# Fitting a helical minibinder to NifW

A site that mixes greasy side chains with charged ones poses a chemical problem: a binder must cover the hydrocarbon without stranding polar groups away from water. The bacterial nitrogenase-stabilizing/protective protein NifW presented such a site to a 90-residue minibinder of three helices. Every structure and effect described here was computed, and nothing was measured.

The NifW sequence: MVAEKTFTEFTKLTDAEDFLKFFNIDYDATFVNVNRLHILKQFSLLIQEVDKVFPDVSETEKLEKYQLALTEAYELFKTSSPLETKLFKVFQEPPKNIVLLDDLVKEAGV

The starting binder: SNKKDDKKEQEKKDRRLIKALLKFARRMKRKLKKKIKKRSTSLLKLILAMFEYFEKKLKKAAKKNSIKGLEGEAQYMVQLGKKLERNVLN

The two are predicted to dock like this:
């Protein structure tokens, strides 16, 4: 019945535990109870970036990226490391508009 | 100038940009793989996948000698990579 990991089944999920179980991520139930809103907020932010970068991938491939995103959202608050915080901040900043070809070549070069 | 010369000039400009972007994407992949070996996180793995996919698109663009349709993504990925180099990968 609902045994397969499909994108349709993913879209029906609502609670943090449902997502974690769907992706087979081991979790601490007490930690999730305390931090569920933060985990879901960070998960939402990360999947927005996944959707932006991977618009044309299969639904299966997209779910693989979503699994990484949820794992990160869960671990971000559990470890509170400077690296994790800094890395996540890099994702939260929107890109600036830079449109000139010469500028992009310069920025991309060594 | 005639249309044929304009097309050749644009293809030359696009080839130069694609070559620079491929070099950048490959550099970012190397740095990310090295960082992941030292300190693996799911977000680093996700970012590596983003650069792998970007490189795949750039290889297709190289065959066409055209960056058309990738300009916005190129800006996004270069800015992301530069931020990562400054803050995480140094």

Each mutant was compared with the parent sequence, the best design up to that point, and its mutations were carried forward only if it ranked higher.

## The central helix and its flanks

The first mutant had arginine in place of Met50, a helix 2 residue that lay against the target's Val53, Phe54 and Phe91. The predicted loss was large. No reliable bound arrangement emerged, probably because a charged group was poorly suited to such hydrophobic surroundings.

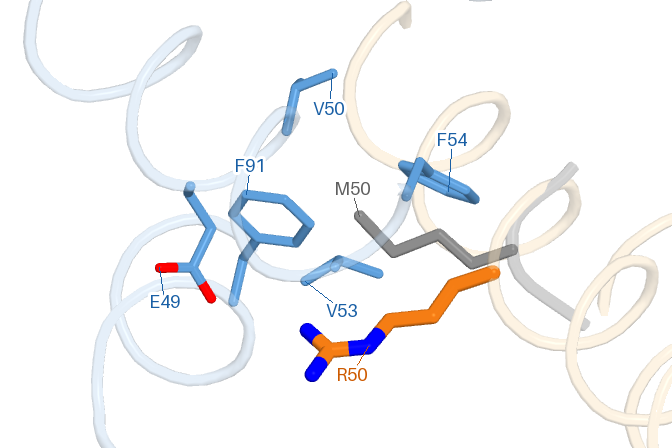
Arginine (orange) in place of Met50 (gray), with the target's Val53, Phe54 and Phe91 in blue. These views use one predicted model apiece and draw its polar contacts as dashes; the discussion ignores those that don't recur across predictions.

On helix 1, valine went in place of Arg16, which had no consistent contact with NifW. The modelled interaction was essentially unchanged. Valine reached the target's Val105 and Val110, but neighbouring contacts were both gained and lost, suggesting a reshuffling with no net benefit.

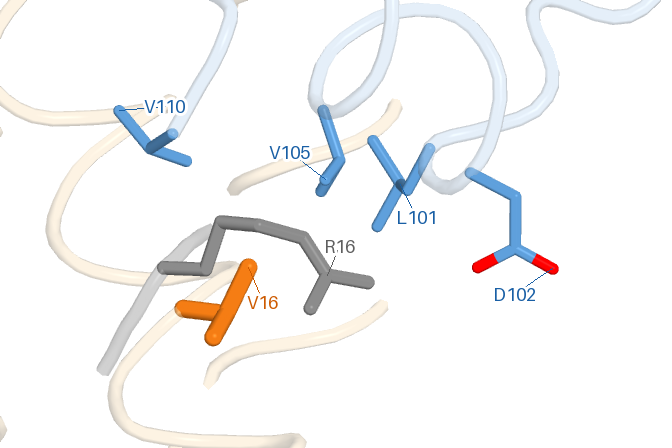
Valine in place of Arg16, near the target's Val105 and Val110.

A double mutant carried lysine in place of Glu11, which had no regular target partner, and arginine in place of Gln75, which touched the target's Leu104. Predicted binding stayed about level. Lys11 remained unengaged, while Arg75 met the target's Leu101 and Leu104 and hydrogen-bonded to its Val99 backbone. That bond may only have replaced one with water.

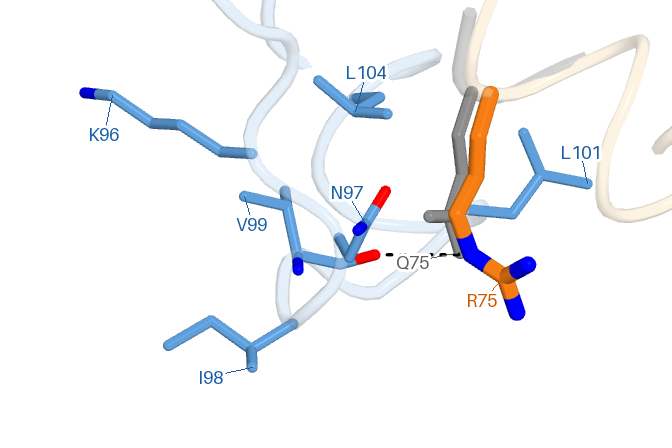
Arginine in place of Gln75, with the target's Val99, Leu101 and Leu104.

Tyrosine in place of Leu80 altered a helix 3 residue resting on the target's Phe91. This was predicted to diminish binding sharply. The binder could no longer be placed with confidence, and the likely cause was a rigid, hydroxyl-tipped ring in a space suited to leucine.

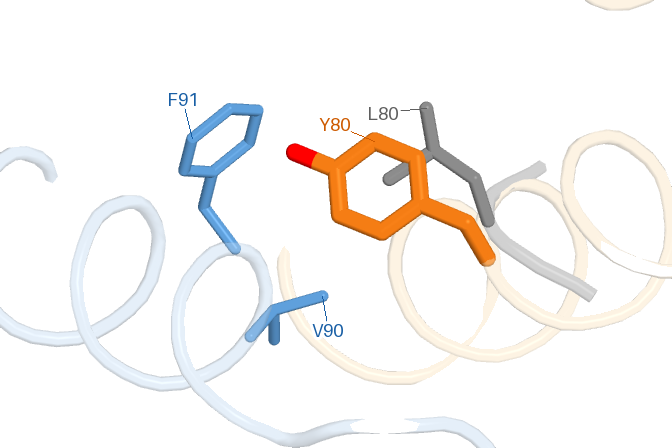
Tyrosine in place of Leu80, beside the target's Val90 and Phe91.

Next came phenylalanine in place of the binder's Leu46, which sat on helix 2 among the target's Val50, Lys65 and Leu68. The modelled interaction got far weaker, leaving no dependable complex. Both side chains are hydrophobic, so size or shape was the more plausible problem.

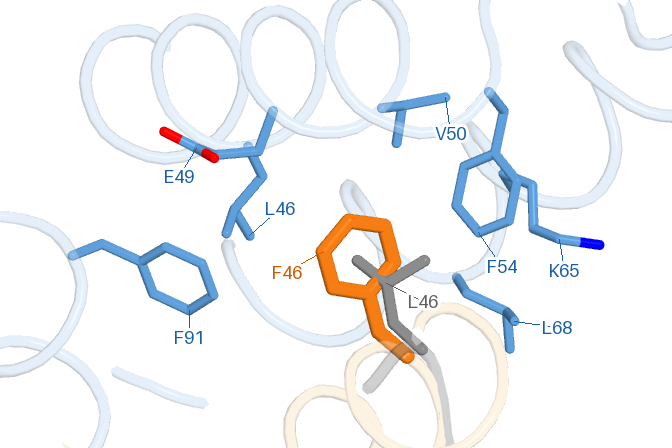
Phenylalanine in place of the binder's Leu46, among the target's Val50, Lys65 and Leu68.

Phenylalanine in place of Leu46 was also paired with histidine in place of Arg39, a binder loop residue that hydrogen-bonded to the target's Ser81 and leaned on its Leu83. This mutant was expected to be a much weaker binder. Its placement was uncertain, and since phenylalanine alone had done as much, the histidine's effect could not be read.

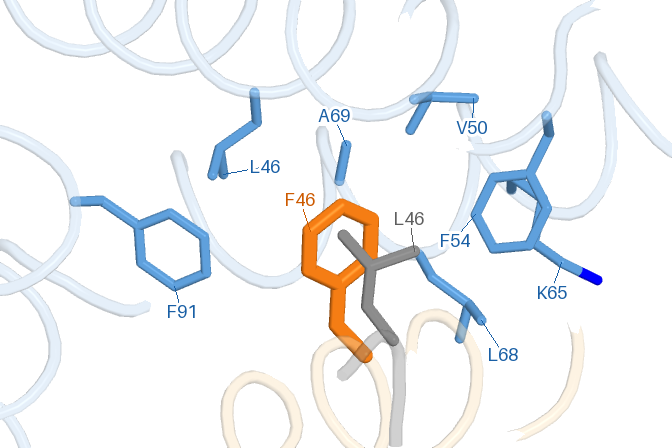
Phenylalanine in place of the binder's Leu46, with the target's Val50, Leu68 and Ala69.

Arginine in place of Gln75, the neighbour of the target's Leu104, was then tested alone. It brought neither a predicted gain nor a loss. The hydrogen bond to the target's Val99 backbone reappeared and the Leu104 contact held, so the earlier lysine at binder position 11 had apparently not been masking a benefit.

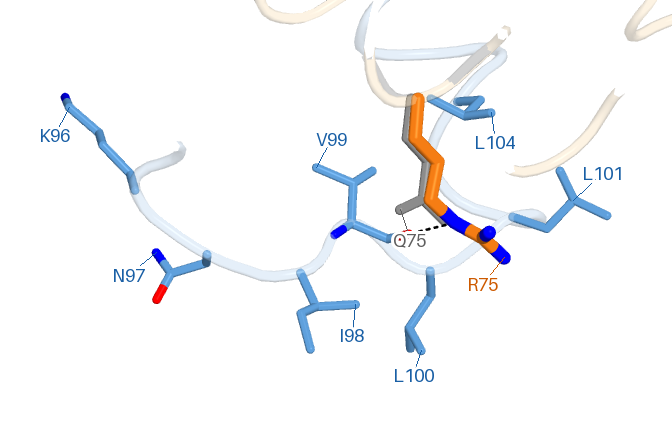
Arginine in place of Gln75, beside the target's Val99 and Leu104.

One helical turn along, isoleucine went in place of Gln79, which lay on the target's Pro95. The mutation was expected to make little difference. Isoleucine touched the same proline, suggesting that this contact accepted polar and nonpolar side chains about equally.

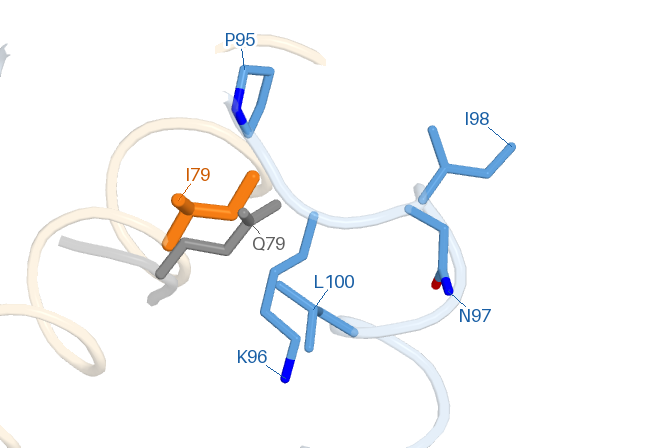
Isoleucine in place of Gln79, near the target's Pro95, Asn97 and Ile98.

Another mutant put tyrosine in place of the binder's Leu46, at its contact with the target's Val50, Lys65 and Leu68. A large predicted loss followed, with no trustworthy bound structure. Two aromatic residues had now behaved alike, strengthening the inference that a broad, flat ring did not fit.

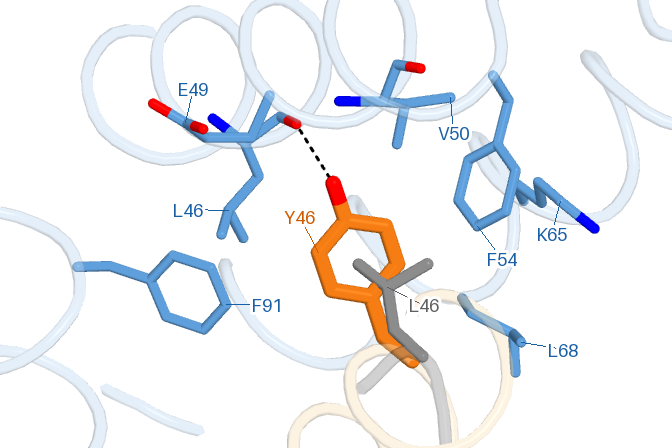
Tyrosine in place of the binder's Leu46, with the target's Val50, Lys65 and Leu68.

## Polar contacts and their hydrophobic neighbours

The parent sequence, still the starting design, next received phenylalanine in place of Lys83, which hydrogen-bonded to the target's backbone at Val90 and Glu93. The modelled interaction got weaker. The ring rested against Val90 but could not donate hydrogen bonds to backbone carbonyls, and the added packing presumably failed to make up for them.

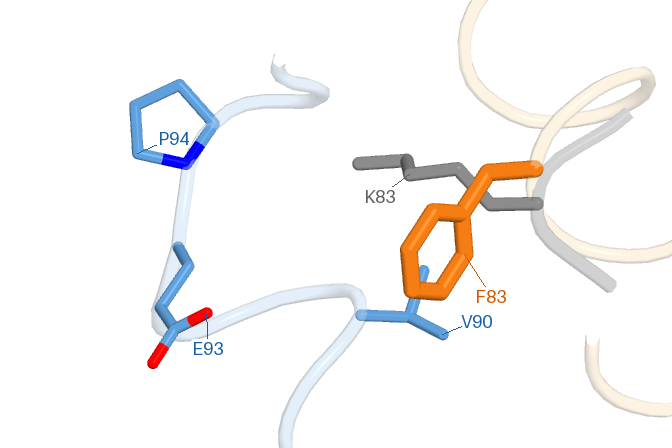
Phenylalanine in place of Lys83, near the target's Val90, Glu93 and Pro94.

Serine in place of Thr41 came together with glutamate in place of Ala49. The original residues touched the target's Glu84 and Lys65, respectively. The pair was expected to hurt binding, even though Ser41 hydrogen-bonded to Glu84 and Glu49 of the binder formed a salt bridge with Lys65. These contacts did not explain the result, and neither mutation was isolated. Polar groups must shed water to pair up, so new bonds need not bring a net gain.

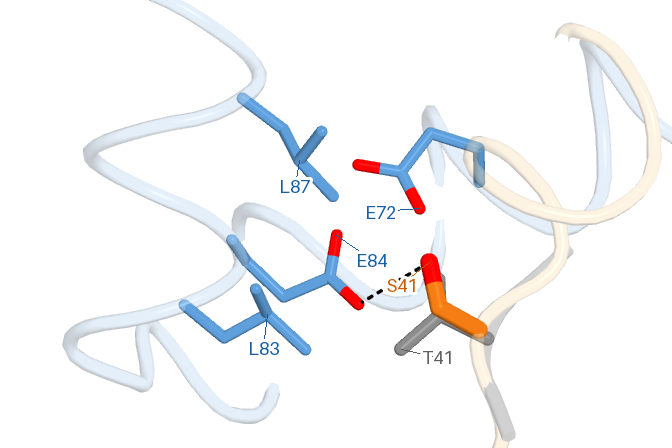
Serine in place of Thr41, with the target's Leu83, Glu84 and Leu87.

The next mutant combined lysine in place of the binder's Leu46 with threonine in place of Val88. The leucine had contacted the target's Val50, Lys65 and Leu68, and the valine its Lys86 and Leu87. Binding was predicted to diminish greatly, and no convincing complex formed. A positive charge in a greasy spot beside the target's Lys65 was a likely cause, although the threonine may have contributed.

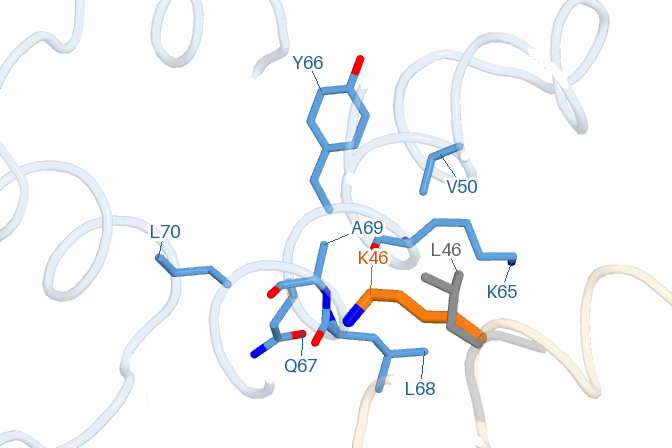
Lysine in place of the binder's Leu46, overlaid on the parent's pose, with the target's Val50, Lys65 and Leu68.

Glutamate in place of Leu17 was tested with isoleucine in place of Lys83. Leu17 had covered the target's Leu101, Leu104 and Val105, while Lys83 bonded to its backbone at Val90 and Glu93. The outcome was a predicted loss. Glu17 lost touch with Leu104 and sat near the target's like-charged Asp102, and Ile83 merely leaned on Val90. Repulsion, the missing hydrogen bonds or both could have been responsible.

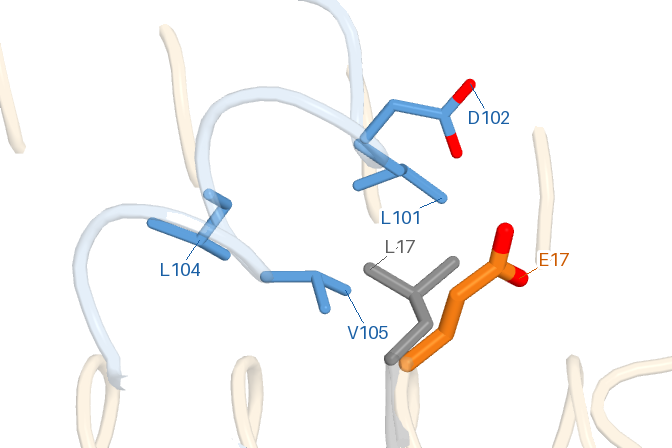
Glutamate in place of Leu17, among the target's Leu101, Asp102, Leu104 and Val105.

Arginine in place of Lys83 also changed the partner of the target's Val90 and Glu93 backbone. Modelled binding held about steady, and the parent sequence was retained. Arginine preserved the backbone bonds and added a salt bridge to Glu93. Set beside phenylalanine and isoleucine, it suggested that a hydrogen-bond donor mattered here, while an extra charge pair added little.

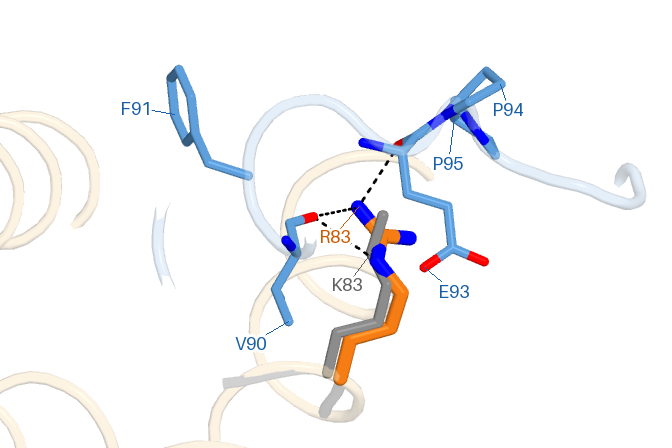
Arginine in place of Lys83, beside the target's Val90, Phe91 and Glu93.

## Along helix 2 and the interface rim

At the start of helix 2, alanine went in place of Ser42, which nestled against the target's Leu68, Thr71 and Glu72. The mutation was predicted to boost binding, and this mutant became the parent sequence. Alanine touched the same residues, so the contacts alone gave no explanation. It may have spared the cost of partly burying a hydroxyl, or steadied the helix.

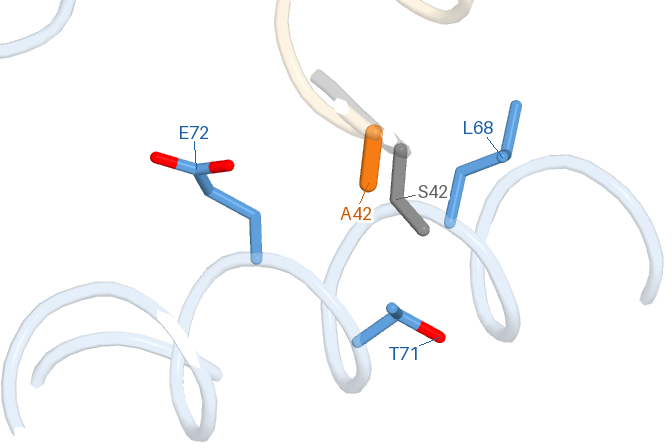
Alanine in place of Ser42, against the target's Leu68, Thr71 and Glu72.

That parent received phenylalanine in place of Lys23 and glutamine in place of Ala49. Lys23 had touched the target's Ala108 and bonded to its backbone, and Ala49 had lain against the target's Lys65. The modelled interaction got stronger, and both mutations were kept. Phe23 settled on the target's Val110, while Gln49 hydrogen-bonded to Lys65. Either the hydrophobic cover or the neutral hydrogen bond might have helped, but their contributions could not be separated.

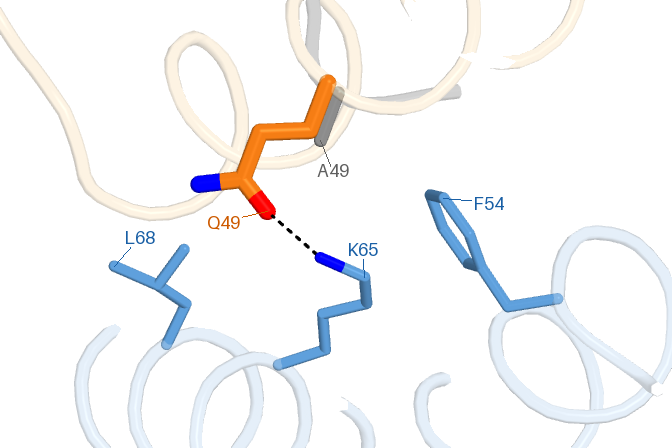
Glutamine in place of Ala49, with the target's Phe54, Lys65 and Leu68.

On helix 3, methionine went in place of Glu73, which only grazed the target's Val53. This mutant was expected to be a stronger binder and became the parent sequence. Methionine made similarly faint contact, leaving the cause unclear. Elsewhere, the binder's Tyr53 reached Val53 and its Lys57 formed a salt bridge with the target's Asp56, although Lys83 lost its bond to the target's Val90. Removing a charge beside a hydrophobic patch may have let the neighbouring residues settle better.

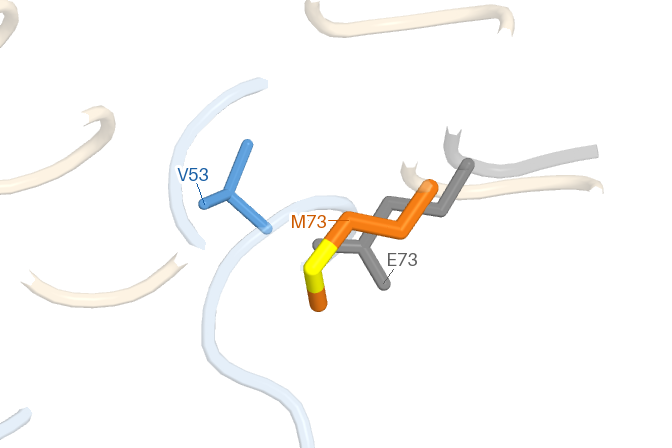
Methionine in place of Glu73, near the target's Val53.

Arginine was then put in place of Lys82, which in this parent formed a salt bridge with the target's Glu107. Predicted binding hardly moved, and the lysine stayed. Arginine made the same bridge, so either positive side chain seemed to serve.

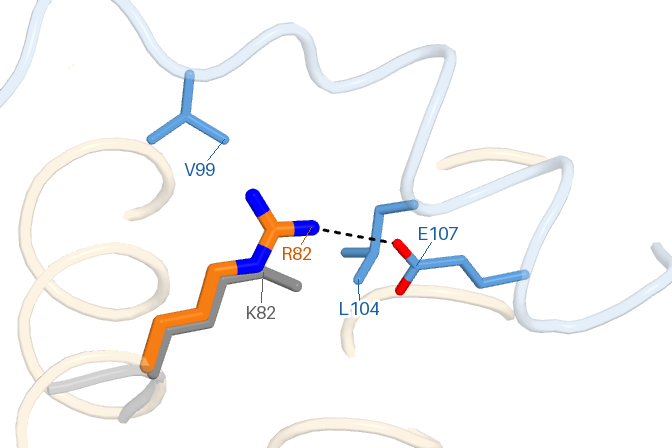
Arginine in place of Lys82, with the target's Val99, Leu104 and Glu107.

## The whole interface

The best design carried phenylalanine in place of Lys23, alanine in place of Ser42, glutamine in place of Ala49 and methionine in place of Glu73. It was expected to be a far stronger binder than the starting design, and its interface was modelled with confidence.

Its sequence: SNKKDDKKEQEKKDRRLIKALLFFARRMKRKLKKKIKKRSTALLKLILQMFEYFEKKLKKAAKKNSIKGLEGMAQYMVQLGKKLERNVLN

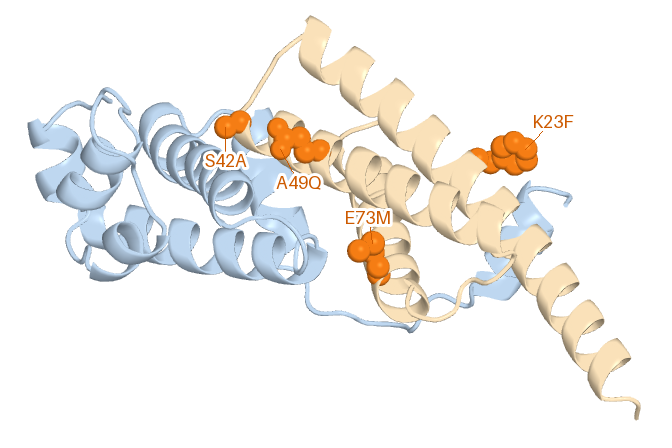
The final complex, with NifW in pale blue, the binder in pale orange and side chains that differ from the start as orange spheres.

The predictions favored a hydrophobic centre of non-aromatic binder side chains: Leu46 against the target's Val50 and Leu68, Met50 against its Val53 and Phe54, and Leu80 against its Phe91. They disfavored aromatic rings at binder position 46, tyrosine at 80 and arginine at 50. Lysine at 46 and glutamate at 17, near the target's Asp102, also looked best avoided, though each was seen only in a double mutant.

Around that centre, the predictions favored a small, nonpolar alanine at binder position 42, methionine over glutamate at 73, and lysine or arginine at 83 to reach the target's backbone at Glu93. Phenylalanine at 23 and glutamine at 49 were favored as a pair, facing the target's Val110 and Lys65. Binder positions 11, 16, 75, 79 and 82 tolerated the alternatives tried, with little change in predicted binding.